# An antibody Fv against a DUF2197 domain-containing protein

The starting design was an antibody Fv of 238 residues, modelled against a DUF2197 domain-containing protein from Chloroflexota.

Target sequence: MHVRCTYCRQSNNLSRDFMVQAVAEAQEQKLKYFKVECINCRKLIKVPVSQMKRYVPDLPAQAEEDTA

Starting design: VH: QVQLVESGGGVVRPGRSLRLSCAASGFTFRFYAMNWVRQAPGKGLEWVAYITYDGYNKYYRDSVKGRFTISRDDSKNTLYLQMNSLRTEDTAVYYCARNLRDSRDDGDYQTGLDVWGLGTTVTVSS VL: DIVMTQSPLSLSVTPGEPASISCRSSQSVVDSSGKNRLDWYLQKPGHSPQLLIYLASNRASGVPDRFSGSGSGTEYTLKISRVEAEDVGVYYCMQAVTRPDTFGQGTKLEIK

Folding the sequences together gives this model.
């Protein structure tokens, strides 16, 4: 997934493995946005979790074990 | 809990090589940019190298460019510093350090080295 | 490179008294979004550095509220409202606006 920095316009590429972990953490913490460091300017880009979910397989019942 | 542990320091002669490792635990390592910072005996802190969370962008202080290589292996939760052509002025305690990810709703910046390792000592002497 | 200059380089404080440490940069450490990219660290004797303040004024997790940071542009201040014995060590400022990241030379705080 490509995300353009809102500050310096640098294109940042999020790998599938990154997004799997980011969506899992964001769902556990009930976040609407996940913050990603821009590789150029070091500012955190807010990425909508809903956008990343389009690149991540649906989580099985295993997600219920992460609510503890 | 959240921890960084360096290893691989030692005593070597000038011109030799060492590889430092930094083992991370207690956090999702692949989300964080990582740094090496050194401290010569009785001196202050000196930033050495930085690697982005994705591992593709690397930055070095001028005095180590071409001699040192920062790298990361996210499958092993480990940061590395390959140090070639070592000089006596490279003698220091080497720390790995993690960049803070600001979690505030209005926070826009990855800044601050919020977790530091214990340090590993590199001595370069003839 | 941005030069960070700390003042004083050493100070001796009676427990319970305030302390103030300043940090001056050779160039502005304010980024294009108006944020002060200035951090403060404490290195206690025999320990690794620890983050106290980030973005000039935000306390890191677990840092007591007797620590505060202020300033803008090229001039920044770390204040300790009431110094305790555990505050002994060397304090460093660091800028992260322009690579390479650079530290001040350090301020040693001692107890009288």
């Amino acid at each position: 997934m490509h995300v353009r920095c809102t500050y310096c316009r640098q294109s940042n590429n999020l790998s599938r493995d990154f997004m799997v972990q980011a969506v899992a953490e964001a769902q556990e913490q009930k976040l609407k946005y996940f913050k990603v460091e821009c590789i150029n300017c070091r500012k955190l880009i807010k990425v909508p979790v809903s956008q990343m979910k389009r690149y991540v397989p649906d989580l099985p019942a295993q997600a219920e074990e992460d609510t503890a | 809990q959240v921890q960084l542990v360096e290893s691989g320091g030692g005593v070597v002669r000038p011109g030799r090589s060492l590889r430092l490792s930094c083992a991370a635990s207690g956090f999702t390592f692949r989300f964080y940019a990582m740094n090496w910072v050194r401290q010569a005996p009785g001196k202050g802190l000196e930033w050495v190298a930085y690697i982005t969370y994705d591992g593709y962008n690397k930055y070095y202080r001028d005095s180590v460019k071409g001699r040192f290589t920062i790298s990361r292996d996210d499958s092993k939760n480990t940061l590395y510093l390959q140090m070639n052509s070592l000089r006596t002025e490279d003698t220091a305690v080497y720390y790995c350090a993690r960049n803070l990810r600001d979690s505030r709703d209005d926070g826009d910046y990855q800044t601050g080295l919020d977790v530091w390792g214990l340090g590993t000592t590199v001595t370069v002497s003839s | 490179d941005i030069v960070m200059t700390q003042s004083p380089l050493s100070l001796s404080v009676t427990p319970g008294e305030p302390a103030s440490i300043s940090c001056r940069s050779s160039q502005s450490v304010v980024d294009s979004s108006g944020k002060n990219r200035l951090d403060w660290y404490l290195q206690k004797p025999g320990h690794s550095p620890q983050l106290l303040i980030y973005l000039a004024s935000n306390r890191a997790s677990g840092v007591p509220d007797r620590f505060s940071g202020s300033g803008s542009g090229t001039e920044y201040t770390l204040k300790i409202s009431r110094v305790e014995a555990e505050d002994v060590g060397v304090y460093y400022c660091m800028q992260a606006v322009t690579r390479p990241d650079t530290f001040g030379q350090g301020t040693k705080l001692e107890i009288k």

Residues are numbered sequentially along each chain, and those of the binder are marked VH or VL. CDR-H1 lay against the target helix bearing Phe18, Gln21 and Glu25, while CDR-H2 covered target Val36, Glu37 and Ile39. CDR-H3 ran along the strands carrying target Lys35 and Leu44, and the VL loops met target Arg42 and Lys43.

Each step mutated the best design so far, the incumbent, and was compared with it. All structures and outcomes were computed, and nothing was measured in a laboratory.

## The VH loops on the helix and strands

In step 1, VH p.Arg101Gln and VH p.Gln110Asn, introduced together, gave a lower predicted affinity. VH Arg101 had rested on target Phe34 and hydrogen-bonded to the Lys35 backbone, while VH Gln110 had bonded to target Glu37 and touched Leu44. The variant could not be placed reliably. The shorter side chains may have fallen short of their partners, but neither mutation was tested alone.

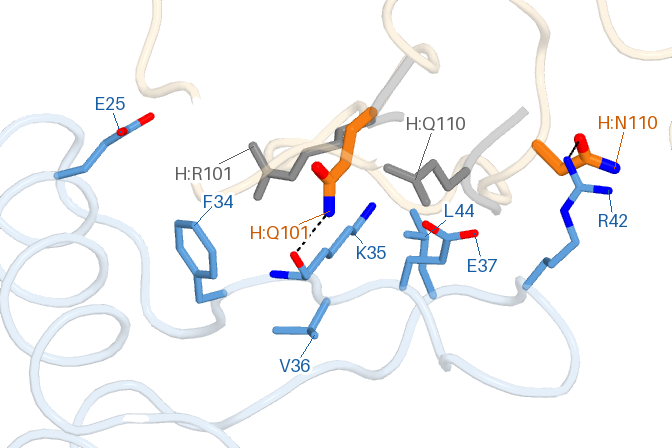
VH p.Arg101Gln and VH p.Gln110Asn near target Phe34, Lys35, Glu37 and Leu44, with old side chains gray, new ones orange and target residues blue. Only one of the repeated predictions is pictured each time, with dashes for its possible hydrogen bonds; a bond that most other predictions lack is treated as absent in the text.

Step 2 placed VH p.Asp102Leu on the binder, and predicted binding went down. The aspartate had hydrogen-bonded to target Lys35 through its backbone, which leucine could also do in principle. The new pose was uncertain, but an acid may have better suited the nearby lysine or the loop's shape.

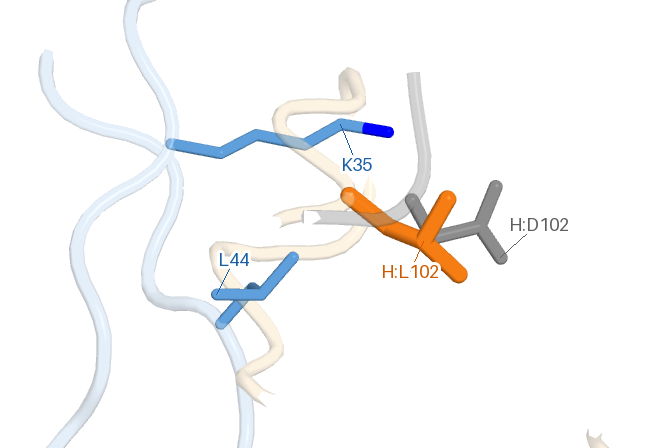
VH p.Asp102Leu, laid onto the incumbent's pose, beside target Lys35 and Leu44.

Step 3 assessed VH p.Tyr53Pro, and the binder was predicted to fall far behind the incumbent. The tyrosine had lain against target Leu14, Phe18, Val36 and Glu37, a largely hydrophobic patch. No dependable pose emerged with proline, which probably left this patch uncovered and may have distorted CDR-H2.

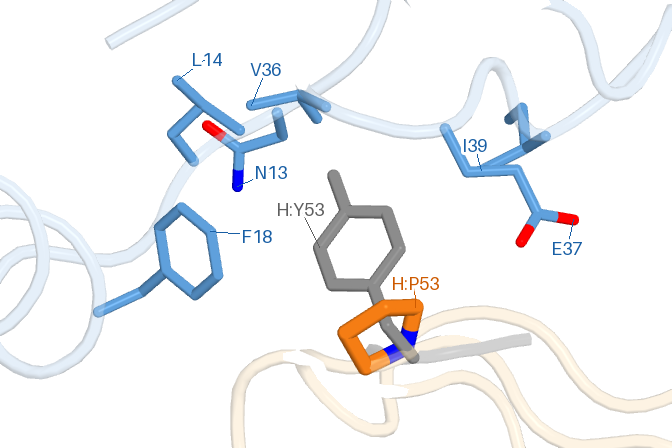
VH p.Tyr53Pro near target Leu14, Phe18, Val36 and Glu37.

In step 4, the effect of VH p.Phe31Ile on predicted binding was a large reduction. The ring had fitted among target Phe18, Gln21, Ala22 and Glu25 on the helix and Phe34 on a strand. The variant's placement was unresolved. Since isoleucine is also hydrophobic, the site seemed to need the breadth of an aromatic ring.

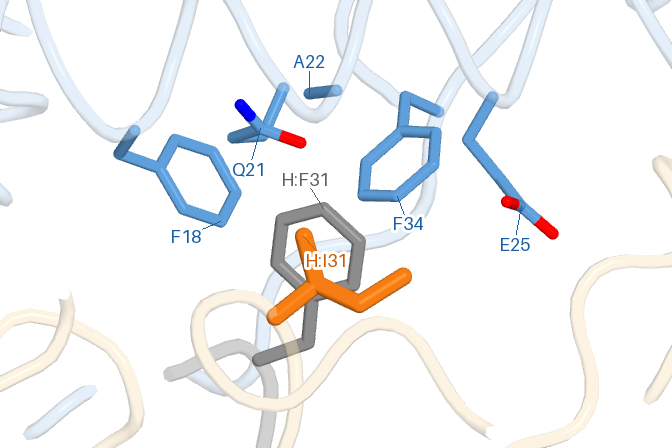
VH p.Phe31Ile among target Phe18, Gln21, Ala22, Glu25 and Phe34.

Introduced in step 5, VH p.Asp108Leu compromised the computed affinity. The aspartate had shared a backbone-to-backbone hydrogen bond with target Leu44, and the variant yielded no trustworthy pose. That bond alone did not explain the loss, although a hydrophobic side chain may have been a poor match for this lysine-rich surface.

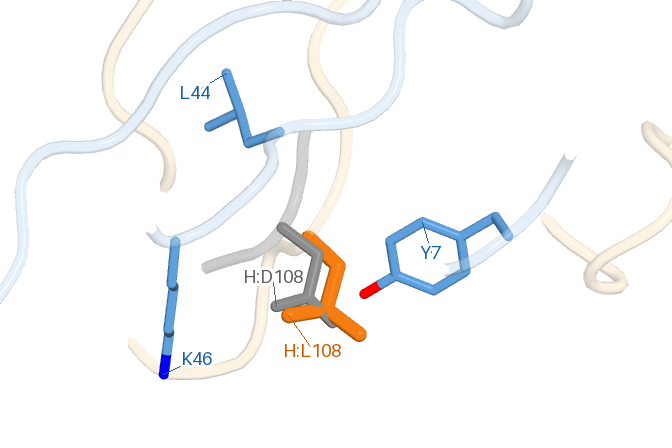
VH p.Asp108Leu near target Tyr7, Leu44 and Lys46.

## CDR-H3 and CDR-L1 around the target's lysines

With VH p.Ser103Gln on the binder in step 6, predicted binding went up. Serine had only grazed target Lys35, whereas glutamine lay against it and hydrogen-bonded to its backbone, presumably through its longer reach. Elsewhere, VH Tyr53 met target Ile39, VH Arg101 formed a salt bridge with target Glu25, and VL Arg99 bonded to the backbone of target Asn40. This variant replaced the starting design as the incumbent.

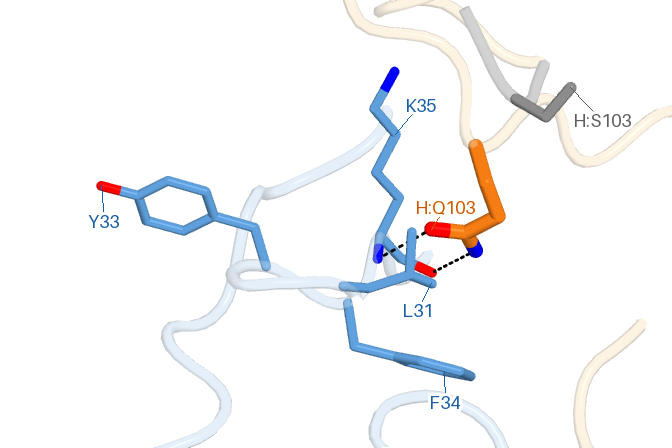
VH p.Ser103Gln beside target Leu31, Tyr33, Phe34 and Lys35.

Step 7 assessed VL p.Asp31Asn, and the modelled binder underperformed the incumbent. The aspartate had rested against target Lys43, but asparagine held no stable contact. VL Ser32 and VL Ser33 also lost their hydrogen bonds to that lysine, although VH Tyr109 gained contact with target Arg42. Because size hardly changed, the negative charge had probably helped hold the lysine against CDR-L1.

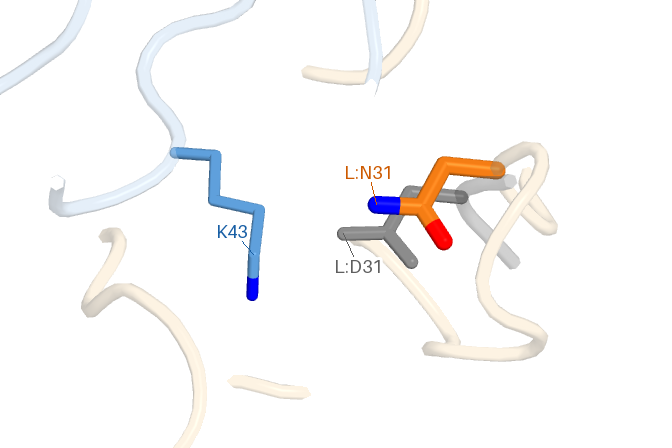
VL p.Asp31Asn beside target Lys43.

In step 8, the joint effect of VH p.Asp108Glu and VL p.Lys35Asp on predicted binding was an improvement. VH Glu108 gave up the backbone bond to target Leu44 and only brushed Tyr7 and Lys35. VL position 35, previously without a steady partner, formed a salt bridge with target Lys43, which lost its bond to VL Ser32 and came near the like-charged VL Arg37. The new bridge was a plausible cause, but neither mutation was isolated. Both were carried forward.

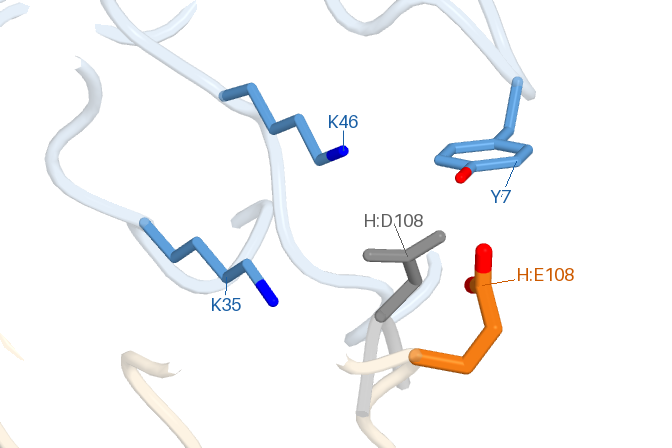
VH p.Asp108Glu near target Tyr7, Lys35 and Lys46.

Introduced together in step 9, VH p.Arg104Tyr and VL p.Asp35Asn gave a much lower predicted affinity. VH position 104 exchanged its backbone bond to target Lys35 for packing and a hydrogen bond at target Gln29. At VL position 35, the salt bridge with target Lys43 dwindled to a faint touch. Added packing by VH Gln110 and VL Asp31 did not compensate. The result fitted a preference for acid near target Lys43, though either mutation could have been responsible.

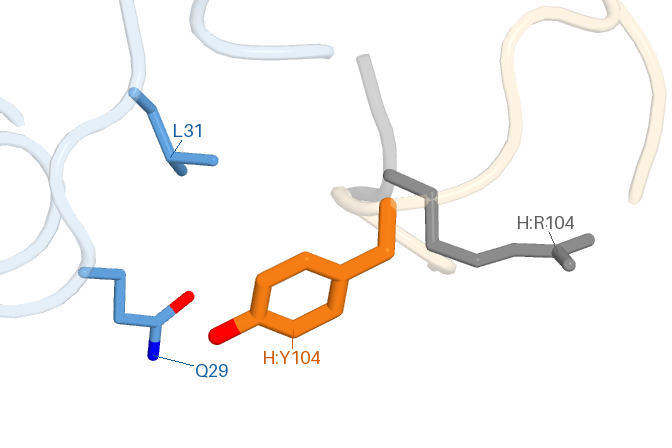
VH p.Arg104Tyr beside target Gln29 and Leu31.

Step 10 put VH p.Gln103Met on the binder, and computed binding fell. Methionine kept the packing against target Phe34 and Lys35 but lost the hydrogen bond to the latter's backbone, and VH Tyr53 parted from target Ile39. Taken with the serine result, this suggested that the position needed both length and a polar tip.

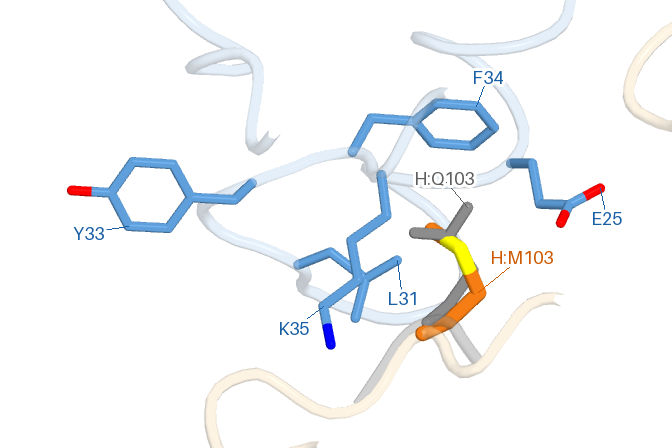
VH p.Gln103Met near target Leu31, Phe34 and Lys35.

## The surface around target Glu37 and Ile39

When VH p.Thr111Lys was assessed in step 11, the binder was predicted to underperform the incumbent. Threonine had hydrogen-bonded to target Glu37, yet lysine found no lasting partner despite its complementary charge. VH Asn99 also lost its bond to that glutamate, while backbone bonds shifted along CDR-H3. The long side chain probably disturbed a compact polar network.

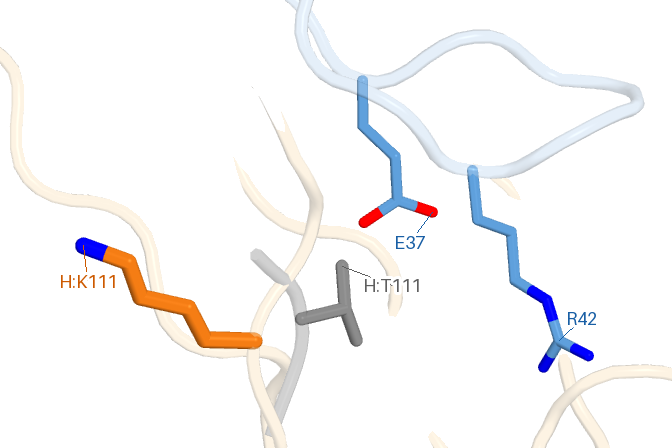
VH p.Thr111Lys near target Glu37 and Arg42.

In step 12, the effect of VH p.Asp54Leu on modelled binding was a large reduction. The aspartate had scarcely reached target Asn13 and Ile39. Leucine instead lay on target Phe34 in a shifted pose, with VH Thr52 and VH Tyr53 leaving target Ile39 and VH Tyr50 leaving target Arg42. Despite its slight contacts, the aspartate may have supported the loop's shape or orientation.

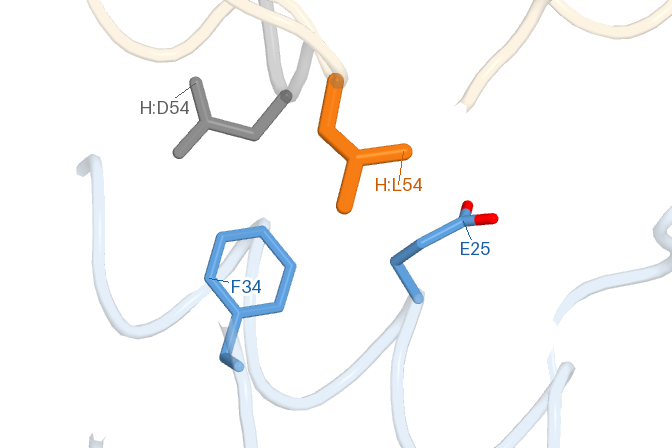
VH p.Asp54Leu near target Glu25 and Phe34, with the old binder laid onto the new pose.

Introduced in step 13, VH p.Asn57Ile lowered the expected affinity. Isoleucine settled against target Ile39, which asparagine had only skimmed, and VH Gln110 gained packing with target Leu44. These added contacts did not explain the loss.

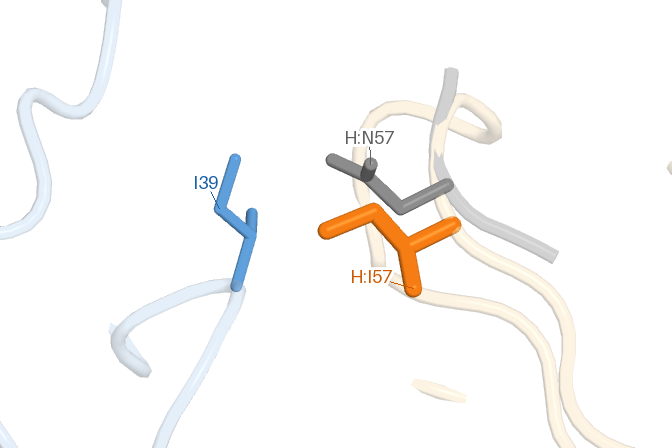
VH p.Asn57Ile beside target Ile39.

## Binder arginines facing the helix and strands

With VH p.Arg30His and VL p.Arg37Tyr on the binder in step 14, predicted binding dropped sharply. VH His30 kept a hydrogen bond to target Gln21, but its packing moved from Asp17 and Gln21 to Phe18. VL Tyr37 removed a positive charge near target Arg42 and Lys43, and bonded to that lysine instead of the target Cys41 backbone. Losing this backbone bond, or the arginine beside target Asp17, may have outweighed any relief of repulsion, but the two mutations could not be separated.

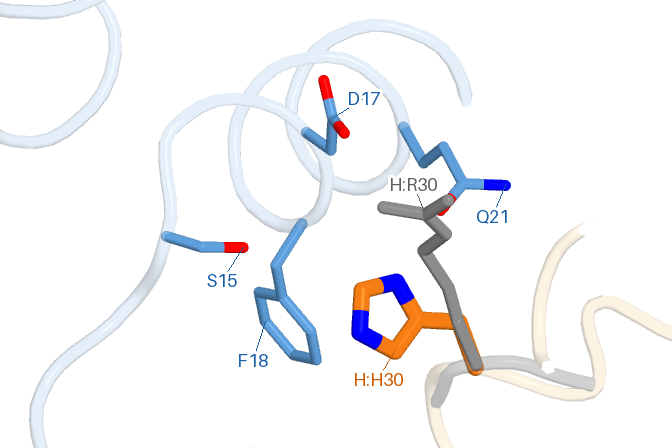
VH p.Arg30His near target Ser15, Asp17, Phe18 and Gln21.

Step 15 assessed VH p.Arg101Leu, and the binder was predicted to outperform the incumbent by a wide margin. Arginine had formed a salt bridge with target Glu25 and bonded to the Lys35 backbone, whereas leucine nestled against target Lys35 and Leu44. VH Asn57 gained a bond to the target Ile39 backbone, and VL Ser33 packed against target Lys43. Hydrophobic packing, with less positive charge beside target Lys35, was apparently worth more than the polar bonds. The glutamine of step 1 had also removed the charge, but it was polar and came with a second mutation. Leucine was retained.

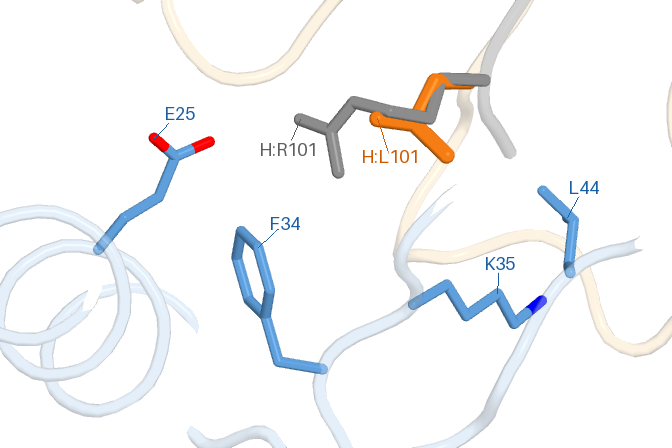
VH p.Arg101Leu among target Glu25, Phe34, Lys35 and Leu44.

## The interface as a whole

The best design combined VH p.Arg101Leu, VH p.Ser103Gln, VH p.Asp108Glu and VL p.Lys35Asp. It was predicted to bind far better than the start, and its interface was modelled with confidence.

Final design: VH: QVQLVESGGGVVRPGRSLRLSCAASGFTFRFYAMNWVRQAPGKGLEWVAYITYDGYNKYYRDSVKGRFTISRDDSKNTLYLQMNSLRTEDTAVYYCARNLLDQRDDGEYQTGLDVWGLGTTVTVSS VL: DIVMTQSPLSLSVTPGEPASISCRSSQSVVDSSGDNRLDWYLQKPGHSPQLLIYLASNRASGVPDRFSGSGSGTEYTLKISRVEAEDVGVYYCMQAVTRPDTFGQGTKLEIK

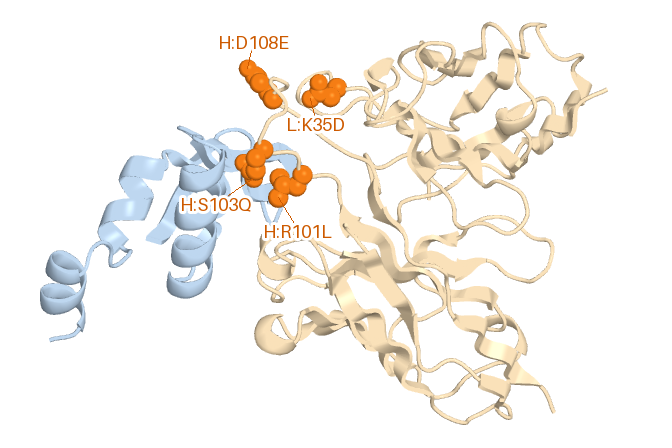
The final complex, with the target pale blue, the binder pale orange and side chains that differ from the start as orange spheres.

The predictions favored aromatic rings at VH positions 31 and 53, covering the hydrophobic surface around target Phe18. Beside target Lys35, they favored leucine at VH 101 for packing and glutamine at VH 103 for bonding to the backbone. Around target Glu37 and Ile39, they preferred the small polar VH Asp54, VH Asn57 and VH Thr111. The target's basic patch was best met by acids, with VL Asp31 and VL Asp35 bridging to target Lys43, and the unvaried VL Asp101 to target Arg42.

They disfavored removing either ring, neutralizing the CDR-L1 acids, placing lysine at VH 111, or putting aliphatic side chains at VH 54, 57, 102 or 108. Support for VH Glu108 and VL Asp35, and for keeping VH Arg30, VH Arg104, VH Gln110 and VL Arg37, was less direct because it rested on paired mutations.